# Side-chain replacements in a nanobody designed against ribosomal protein uS17

The target was small ribosomal subunit protein uS17 from the TACK group.

Target sequence: MSLRKLPDYIVRDVNPPSSECNDKNCPWHGKINLRKGILEGEVISTKMTGTVTVLVEYLLYSKKYNRYERRRSKIHAHLPPCITVKEGDKVRIAEVRRLAKTVSHVVVGTLSKQS

Starting nanobody sequence (numbered sequentially, not by an antibody scheme): QVQLVESGGGLVQPGGSLRLSCAASGFDLRDYNLGWYRQAPGKQRELVARFIGDFDEYYADSVKGRFTISGDNAKNTVYLQMNSLKPEDTAVYYCNAYNFFRGSSGGDYDYWGQGTQVTVSS

Modelled complex:
């Protein structure tokens, strides 16, 4: 299966997949629609097959204080078989339709090493 | 200039204890998510401990119950208390800090220290 053309803001500084896959939920090889919810985070669990737990950071605007506050939460994300991660890897995830009760994101890939 | 400097490594017998320190300069620890990694010879670097939030921590299964991450904001320093050390804990230990929102000209989203060697041997 050939790679999809994905918007730059999704794939910028992201390592491409290491192999091909037939996963319909893969952002690179499938047809799943990626929503605007793009987040970066750190993988903190790989214990579930096909799913990772990602510690994400996001900004939450406070109307009361007229400023952004940095927040953290855990998100379960679908891991396509063409993408290899381990705990401690920094990754980008994208929001998708609900794939399971607790899974509404998919891993796009690992972030490029800067140092 | 952002720097992370690890210290406190050394040679210790099995069952012993060490406390590693990571002193940060050039930024406030509260603006970054701090954690510890380690790398044994011939192995990939692995996450050992990370602050998840203000009151929660991640530990690798191999170190749970033996290692404790803590911080001292007044000293801008993060610690790793390592108890009941085993030979398989032998590695270079690295401090890591990240913040995905602190982009700047010439800046990265994360920073690493140079590492401190921990050797557990009889």
């Amino acid at each position: 299966m050939s790679l999809r053309k994905l918007p730059d803001y999704i794939v910028r500084d992201v390592n491409p997949p290491s192999s091909e896959c037939n996963d319909k939920n893969c952002p690179w090889h499938g047809k799943i629609n990626l929503r605007k919810g793009i987040l970066e985070g750190e993988v903190i669990s790989t214990k579930m097959t096909g799913t990772v737990t990602v510690l994400v950071e996001y900004l939450l605007y406070s109307k009361k204080y007229n400023r952004y506050e940095r927040r953290r939460s855990k998100i379960h994300a679908h891991l396509p078989p063409c993408i290899t991660v381990k705990e401690g890897d920094k990754v980008r995830i994208a929001e998708v339709r609900r794939l399971a009760k607790t899974v509404s994101h998919v891993v796009v890939g690992t972030l490029s090493k800067q140092s | 200039q952002v720097q992370l400097v690890e210290s406190g490594g050394g040679l210790v017998q099995p069952g012993g204890s060490l406390r590693l320190s990571c002193a940060a300069s050039g930024f406030d620890l509260r603006d970054y998510n701090l954690g510890w990694y380690r790398q044994a010879p011939g192995k990939q670097r692995e996450l050992v401990a990370r602050f998840i939030g203000d009151f929660d921590e991640y530990y690798a299964d191999s170190v749970k119950g033996r290692f404790t991450i803590s911080g001292d904001n007044a000293k801008n320093t993060v610690y790793l208390q390592m108890n009941s050390l085993k030979p398989e804990d032998t590695a270079v230990y690295y401090c890591n800090a990240y913040n995905f929102f602190r982009g700047s000209s010439g800046g990265d989203y994360d920073y690493w220290g140079q590492g401190t060697q921990v050797t557990v041997s009889s």

All structures and binding outcomes described here were computed, and none was measured.

## 1. Mutant D31R

Binder D31, in CDR1, grazed target R70. Under D31R, the interface was predicted to become far weaker than that of the starting design, which remained the running best. The mutant could not be placed reliably, but repulsion between the new arginine and target R70 was a plausible cause.

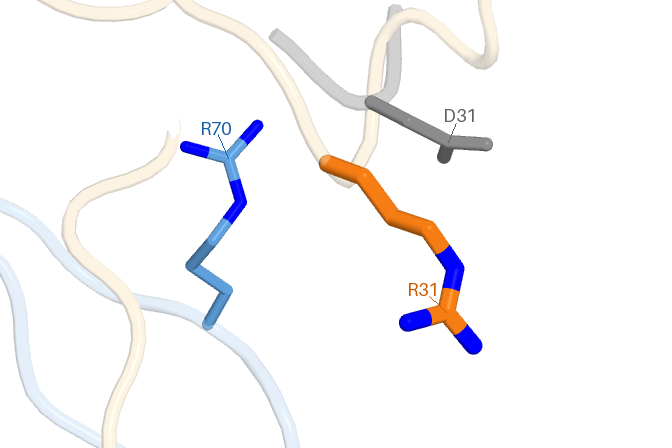
D31R laid onto the earlier design's pose beside target R70, with the old side chain gray, the new one orange and target residues blue. Only one of the repeated predictions is pictured each time, with dashes for its possible hydrogen bonds; a bond that most other predictions lack is treated as absent in the text.

## 2. Mutant N33Q

Binder N33, in CDR1, rested against target R72. The predicted consequence of N33Q was much poorer binding, and it was discarded. No dependable pose emerged. Glutamine retained the amide but added a methylene, suggesting that the site had little room for extra length.

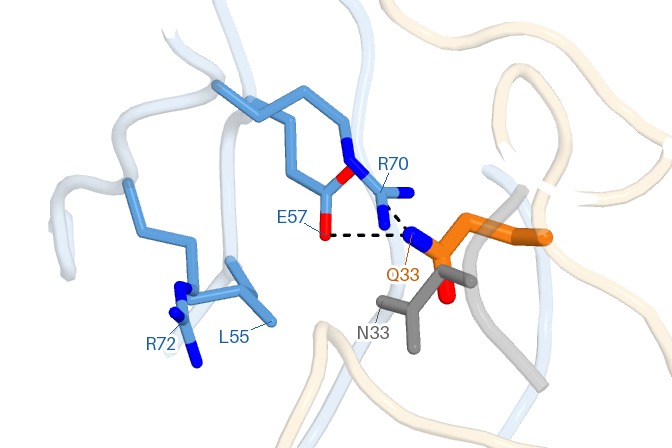
N33Q with target L55, E57, R70 and R72.

## 3. Mutant Y98F/N99R

In CDR3, binder Y98 hydrogen-bonded to target E42 and packed against E42, E57 and K90, while binder N99 brushed target E57 and R70. The Y98F/N99R mutant was expected to bind far more weakly than the running best. Its placement was uncertain. Either losing the tyrosine hydroxyl or adding positive charge near target R70 could have been responsible.

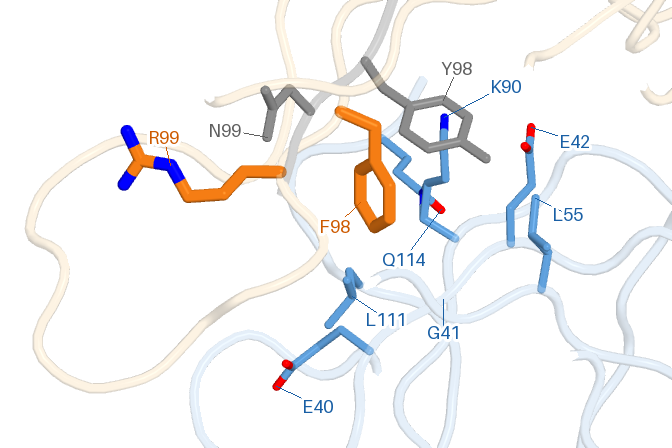
Y98F and N99R with target E40, G41, E42, L55, K90, L111 and Q114.

## 4. Mutant R30E

Binder R30, in CDR1, formed a backbone hydrogen bond to target R70. Of the running best and the R30E mutant, neither was predicted to bind appreciably better, so the starting design was retained. E30 kept the bond, whose reliance on the main chain probably explained why charge reversal was tolerated.

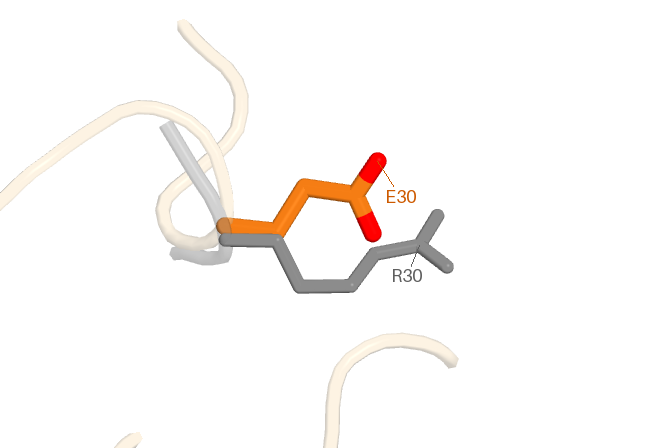
R30E, with no target residue near enough to draw.

## 5. Mutant I52L/Y98Q

Binder I52, in CDR2, lay against target L55 and K74, and binder Y98 engaged target E42, E57 and K90. For I52L with Y98Q, the prediction was a large reduction in binding, and the pair was dropped. No reliable complex was obtained. Removing the aromatic ring may have been costly, although the effects of the replacements could not be separated here.

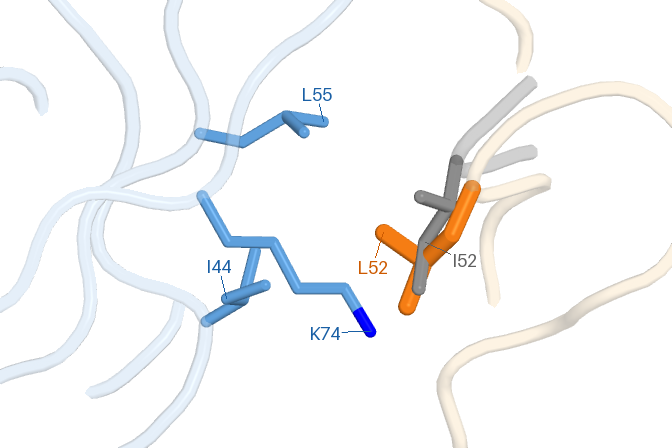
I52L with target I44, L55 and K74.

## 6. Mutant R30E/F101L

Binder R30 bonded to target R70 through its backbone, and F101, in CDR3, lay across target E57, Y58, L59 and R70. Under R30E and F101L, the modelled interface became stronger, and this mutant became the running best.

Both new residues preserved those contacts, while packing was lost between binder I52 and target K74 and between binder Y109 and target K90. The neutrality of R30E alone pointed to F101L, by itself or in combination. Leucine may have fitted this strand surface more comfortably, but the contacts did not explain the gain.

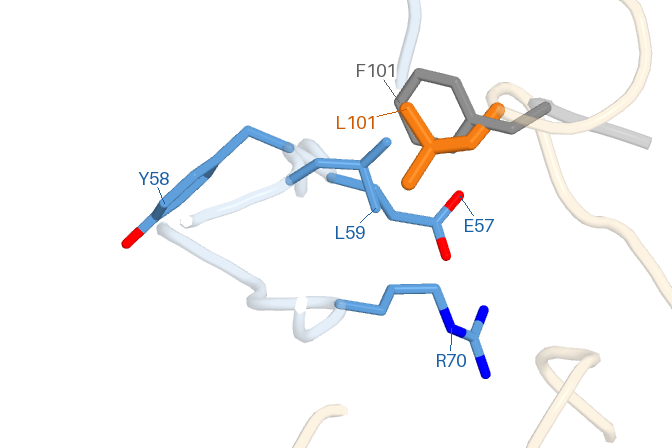
F101L with target E57, Y58, L59 and R70.

## 7. Mutant N99E/D110T

In CDR3, binder N99 lightly touched target E57 and R70, and binder D110 formed a salt bridge with target K90. The computed effect of N99E with D110T was a severe loss of binding, and neither was kept. The pose was unresolved. Threonine could not supply the salt bridge, and glutamate may have been repelled by target E57.

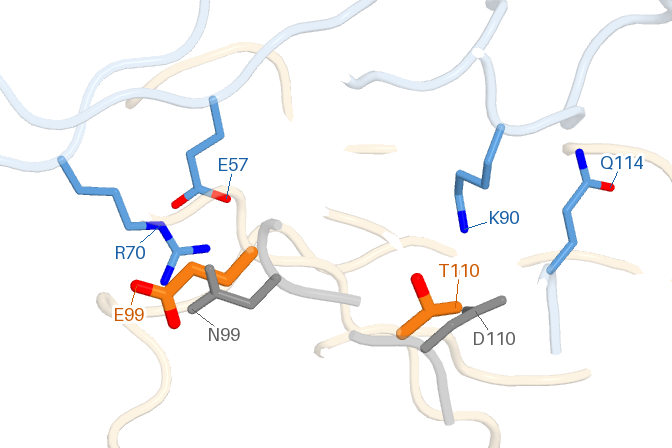
D110T and N99E with target E57, R70, K90 and Q114.

## 8. Mutant E57P

The binder's own E57, in CDR2, had no persistent contact with the target. The E57P mutant was expected to bind more tightly than the running best and took its place.

The proline made no steady contact either, but nearby binder F55 gained packing against target L55, R72 and S73. Binder Q44 lost its packing with target K86, and binder D56 its salt bridge with target K74. Proline restricts the backbone and may have favored a CDR2 conformation that presented F55 to the target.

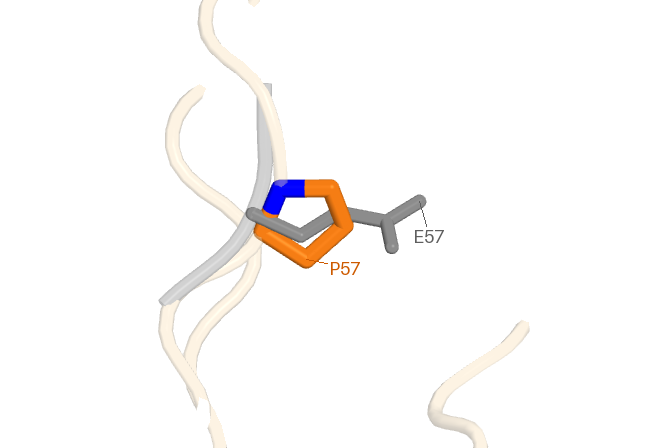
Binder E57P, with no target residue near enough to draw.

## 9. Mutant N33S/Y111S

In the running best, binder N33 hydrogen-bonded to target E57, R70 and R72, whereas Y111, in CDR3, only skimmed target K113. Between that design and N33S/Y111S, the running best was by far the better predicted binder.

S33 scarcely reached the asparagine's partners, and S111 had no stable contact. Binder Q44 regained target K86, but binder L47 and Y58 lost packing with target E87, as did binder F55 with target L55. Serine was probably too short for the bonds at position 33, though Y111S may have contributed.

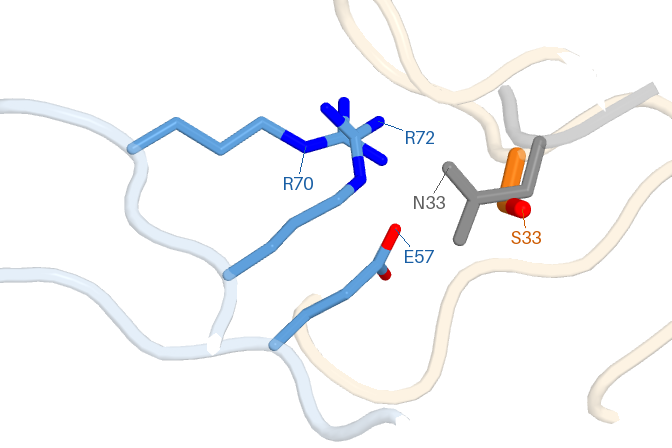
N33S with target E57, R70 and R72.

## 10. Mutant N33R/F100K

Binder N33 linked target E57, R70 and R72. F100, in CDR3, covered target E40, G41, K90 and L111 and made a backbone hydrogen bond to target E57. For N33R with F100K, the prediction was sharply reduced binding, leaving the running best unchanged. No trustworthy pose was found. Each replacement brought a long, positive side chain near basic target residues, so either could have caused repulsion.

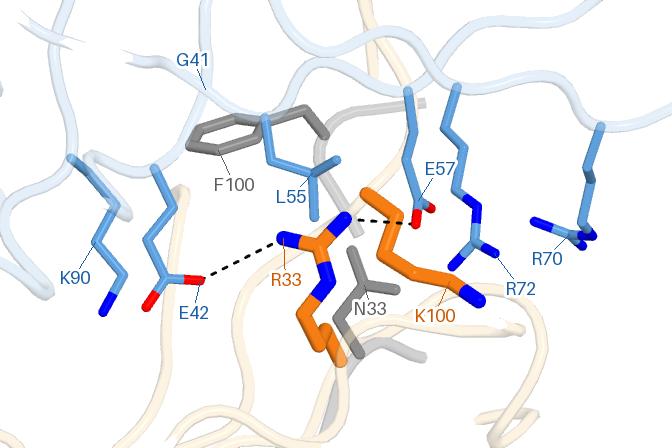
F100K and N33R with target G41, E42, L55, E57, R70, R72 and K90.

## 11. Mutant N33D/Y98F

Binder N33 hydrogen-bonded to target E57, R70 and R72, and binder Y98 to target E42. Under N33D and Y98F, the interface was predicted to become far weaker, and the pair was rejected. New contacts could not be assigned. Both replacements roughly preserved shape while removing a hydrogen-bond donor, suggesting that donation to a target glutamate mattered at one or both sites.

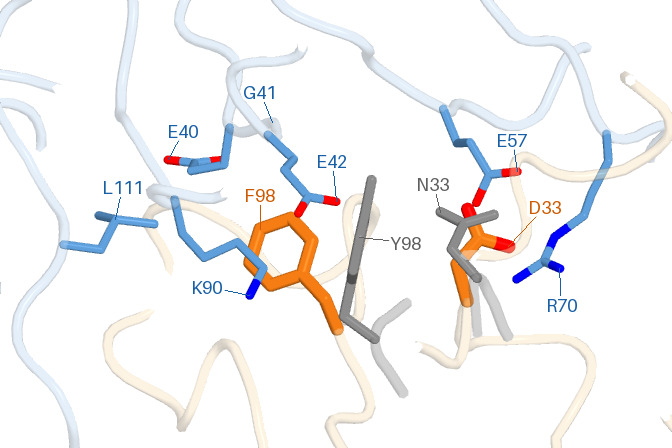
Y98F and N33D with target E40, G41, E42, E57, R70, K90 and L111.

## 12. Mutant D108Y

Binder D108, in CDR3, had no lasting target contact. The predicted consequence of D108Y was poorer binding, and aspartate was retained.

Y108 packed against target K90, L111, S112 and K113 and formed a main-chain hydrogen bond with the backbone of target Q114, which binder Y109 also now touched. However, binder framework residue Y37 lost its hydrogen bonds to target E42 and the G88 backbone, along with its packing on G88. The new contacts apparently came at the expense of more valuable ones.

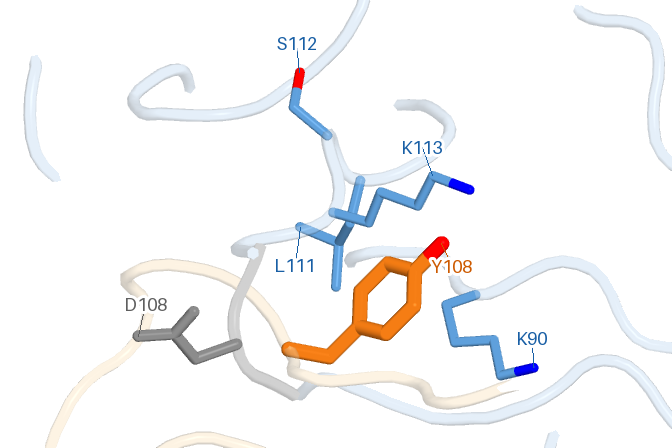
D108Y with target K90, L111, S112 and K113, the old binder laid onto the new pose.

## 13. Mutant I52L

Binder I52 packed against target L55 in the running best. The I52L mutant was expected to bind more tightly and was carried forward. L52 reached target I44 as well as L55, so moving the side-chain branch outward probably improved the fit to this hydrophobic patch. This also implicated Y98Q in the loss predicted for mutant 5, although the backgrounds differed.

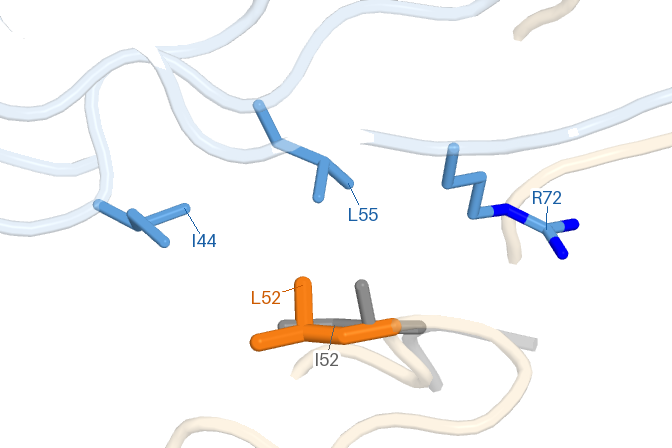
I52L with target I44, L55 and R72.

## 14. Mutant G106R

Binder G106, in CDR3, made a backbone hydrogen bond to target D13. Neither the running best nor G106R emerged as the better predicted binder, and glycine was kept. R106 had no consistent target contact, implying that the bond to this target loop contributed little.

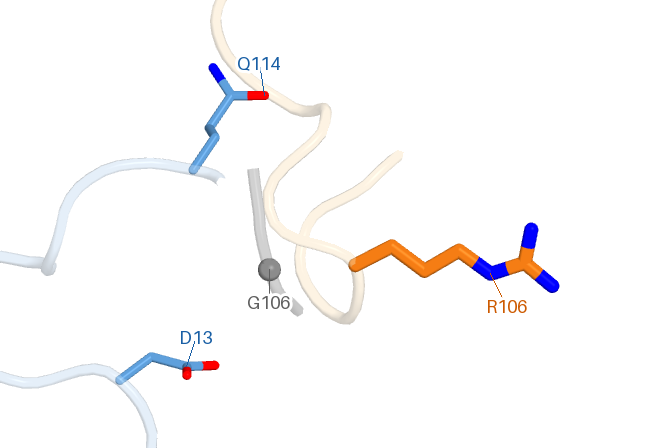
G106R with target D13 and Q114.

## 15. Mutant Y98W/S105A

Binder Y98 hydrogen-bonded to target E42 and packed against E42 and K90, while S105, also in CDR3, grazed target D13. For Y98W with S105A, the prediction was reduced binding, and neither was adopted.

W98 spread over target E42, L55, E57 and K90 without the hydrogen bond, and A105 had no steady contact. Binder Y109 gained a bond to the target S112 backbone, but those from binder N33 to target R70 and from the binder F100 backbone to target E57 disappeared. The larger ring may have disturbed this polar network, although it was not tested alone.

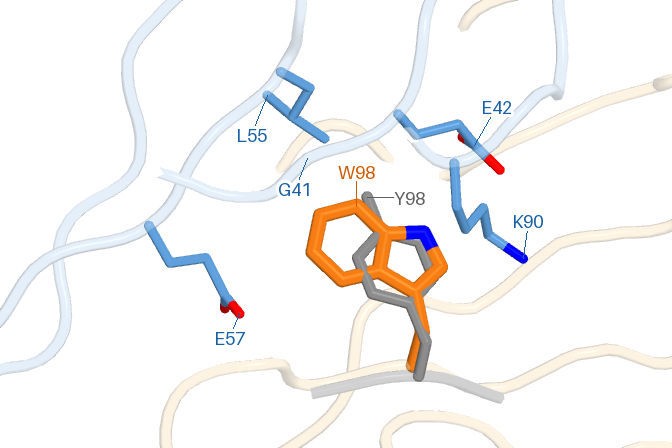
Y98W with target G41, E42, L55, E57 and K90.

## 16. Mutant F100W/G107K

In CDR3, binder F100 sat against target E40, G41, K90 and L111, and binder G107 brushed target Q114. Under F100W and G107K, the modelled interface became weaker, so the running best stood.

W100 kept that packing and the backbone bond to target E57, against which it now also packed, while K107 remained marginal. Binder Y37 lost its hydrogen bond to target K90, and binder Y109 its packing with target L111. Either the bulkier ring or the loss of glycine's flexibility could have displaced them.

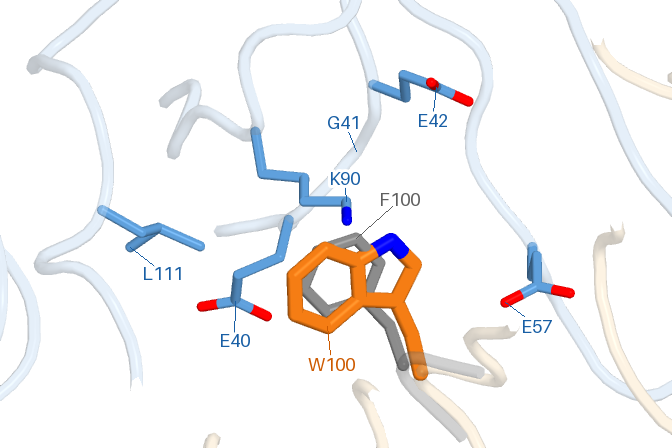
F100W with target E40, G41, E42, E57, K90 and L111.

## 17. Mutant G53I/L101F

Binder G53, in CDR2, just reached target R72, and binder L101 contacted target E57, Y58, L59 and R70. Of the running best and G53I/L101F, the running best was predicted to bind better and was retained.

I53 packed against target R72, but F101 no longer packed against target R70. Binder E30 and N33 also lost their hydrogen bonds to R70, and binder L52 lost contact with target I44. Added bulk at either position may have pushed the loops out of place.

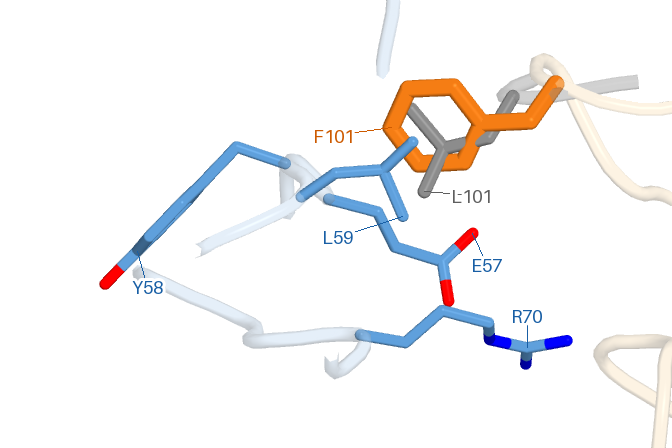
L101F with target E57, Y58, L59 and R70.

## Final design and target preferences

The best design overall was mutant 13, carrying R30E, I52L, E57P and F101L. It was predicted to bind far better than the starting nanobody, and its interface was modelled with confidence.

Final sequence: QVQLVESGGGLVQPGGSLRLSCAASGFDLEDYNLGWYRQAPGKQRELVARFLGDFDPYYADSVKGRFTISGDNAKNTVYLQMNSLKPEDTAVYYCNAYNFLRGSSGGDYDYWGQGTQVTVSS

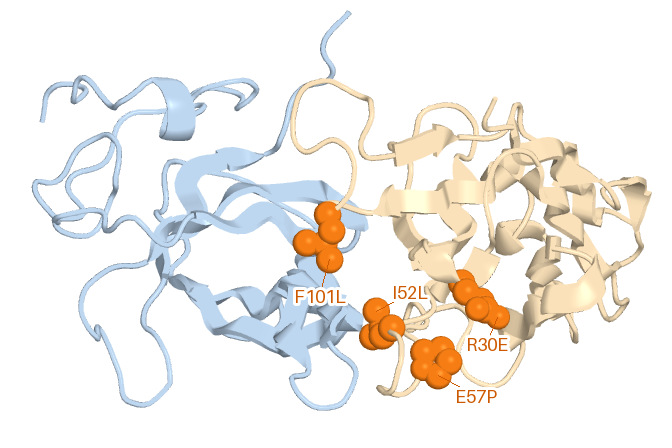
The final complex, with the target pale blue, the binder pale orange and side chains that differ from the start as orange spheres.

The predictions favored a closely fitted polar core on the target's charged strands: binder N33 bonding to target E57, R70 and R72, and binder Y98 to target E42. Binder F100 packed alongside, and binder D110 formed salt bridges with target K90 and K113. Every mutant altering these binder positions fared worse, although only N33 was replaced alone. Binder Y37, R50 and D61, never varied, added polar contacts, the first two with target E42 and the last with target K47.

Around this core, the predictions favored moderately sized hydrophobic residues, with leucine at binder positions 52 and 101, and a proline at 57 that appeared to position F55. Positions 30 and 106 tolerated the changes tried. The results argued against arginine at 31, changes of length or hydrogen bonding at 33 and 98, and extra bulk at 53, 98, 100 or 108, where new packing was accompanied by lost hydrogen bonds and weaker predicted binding.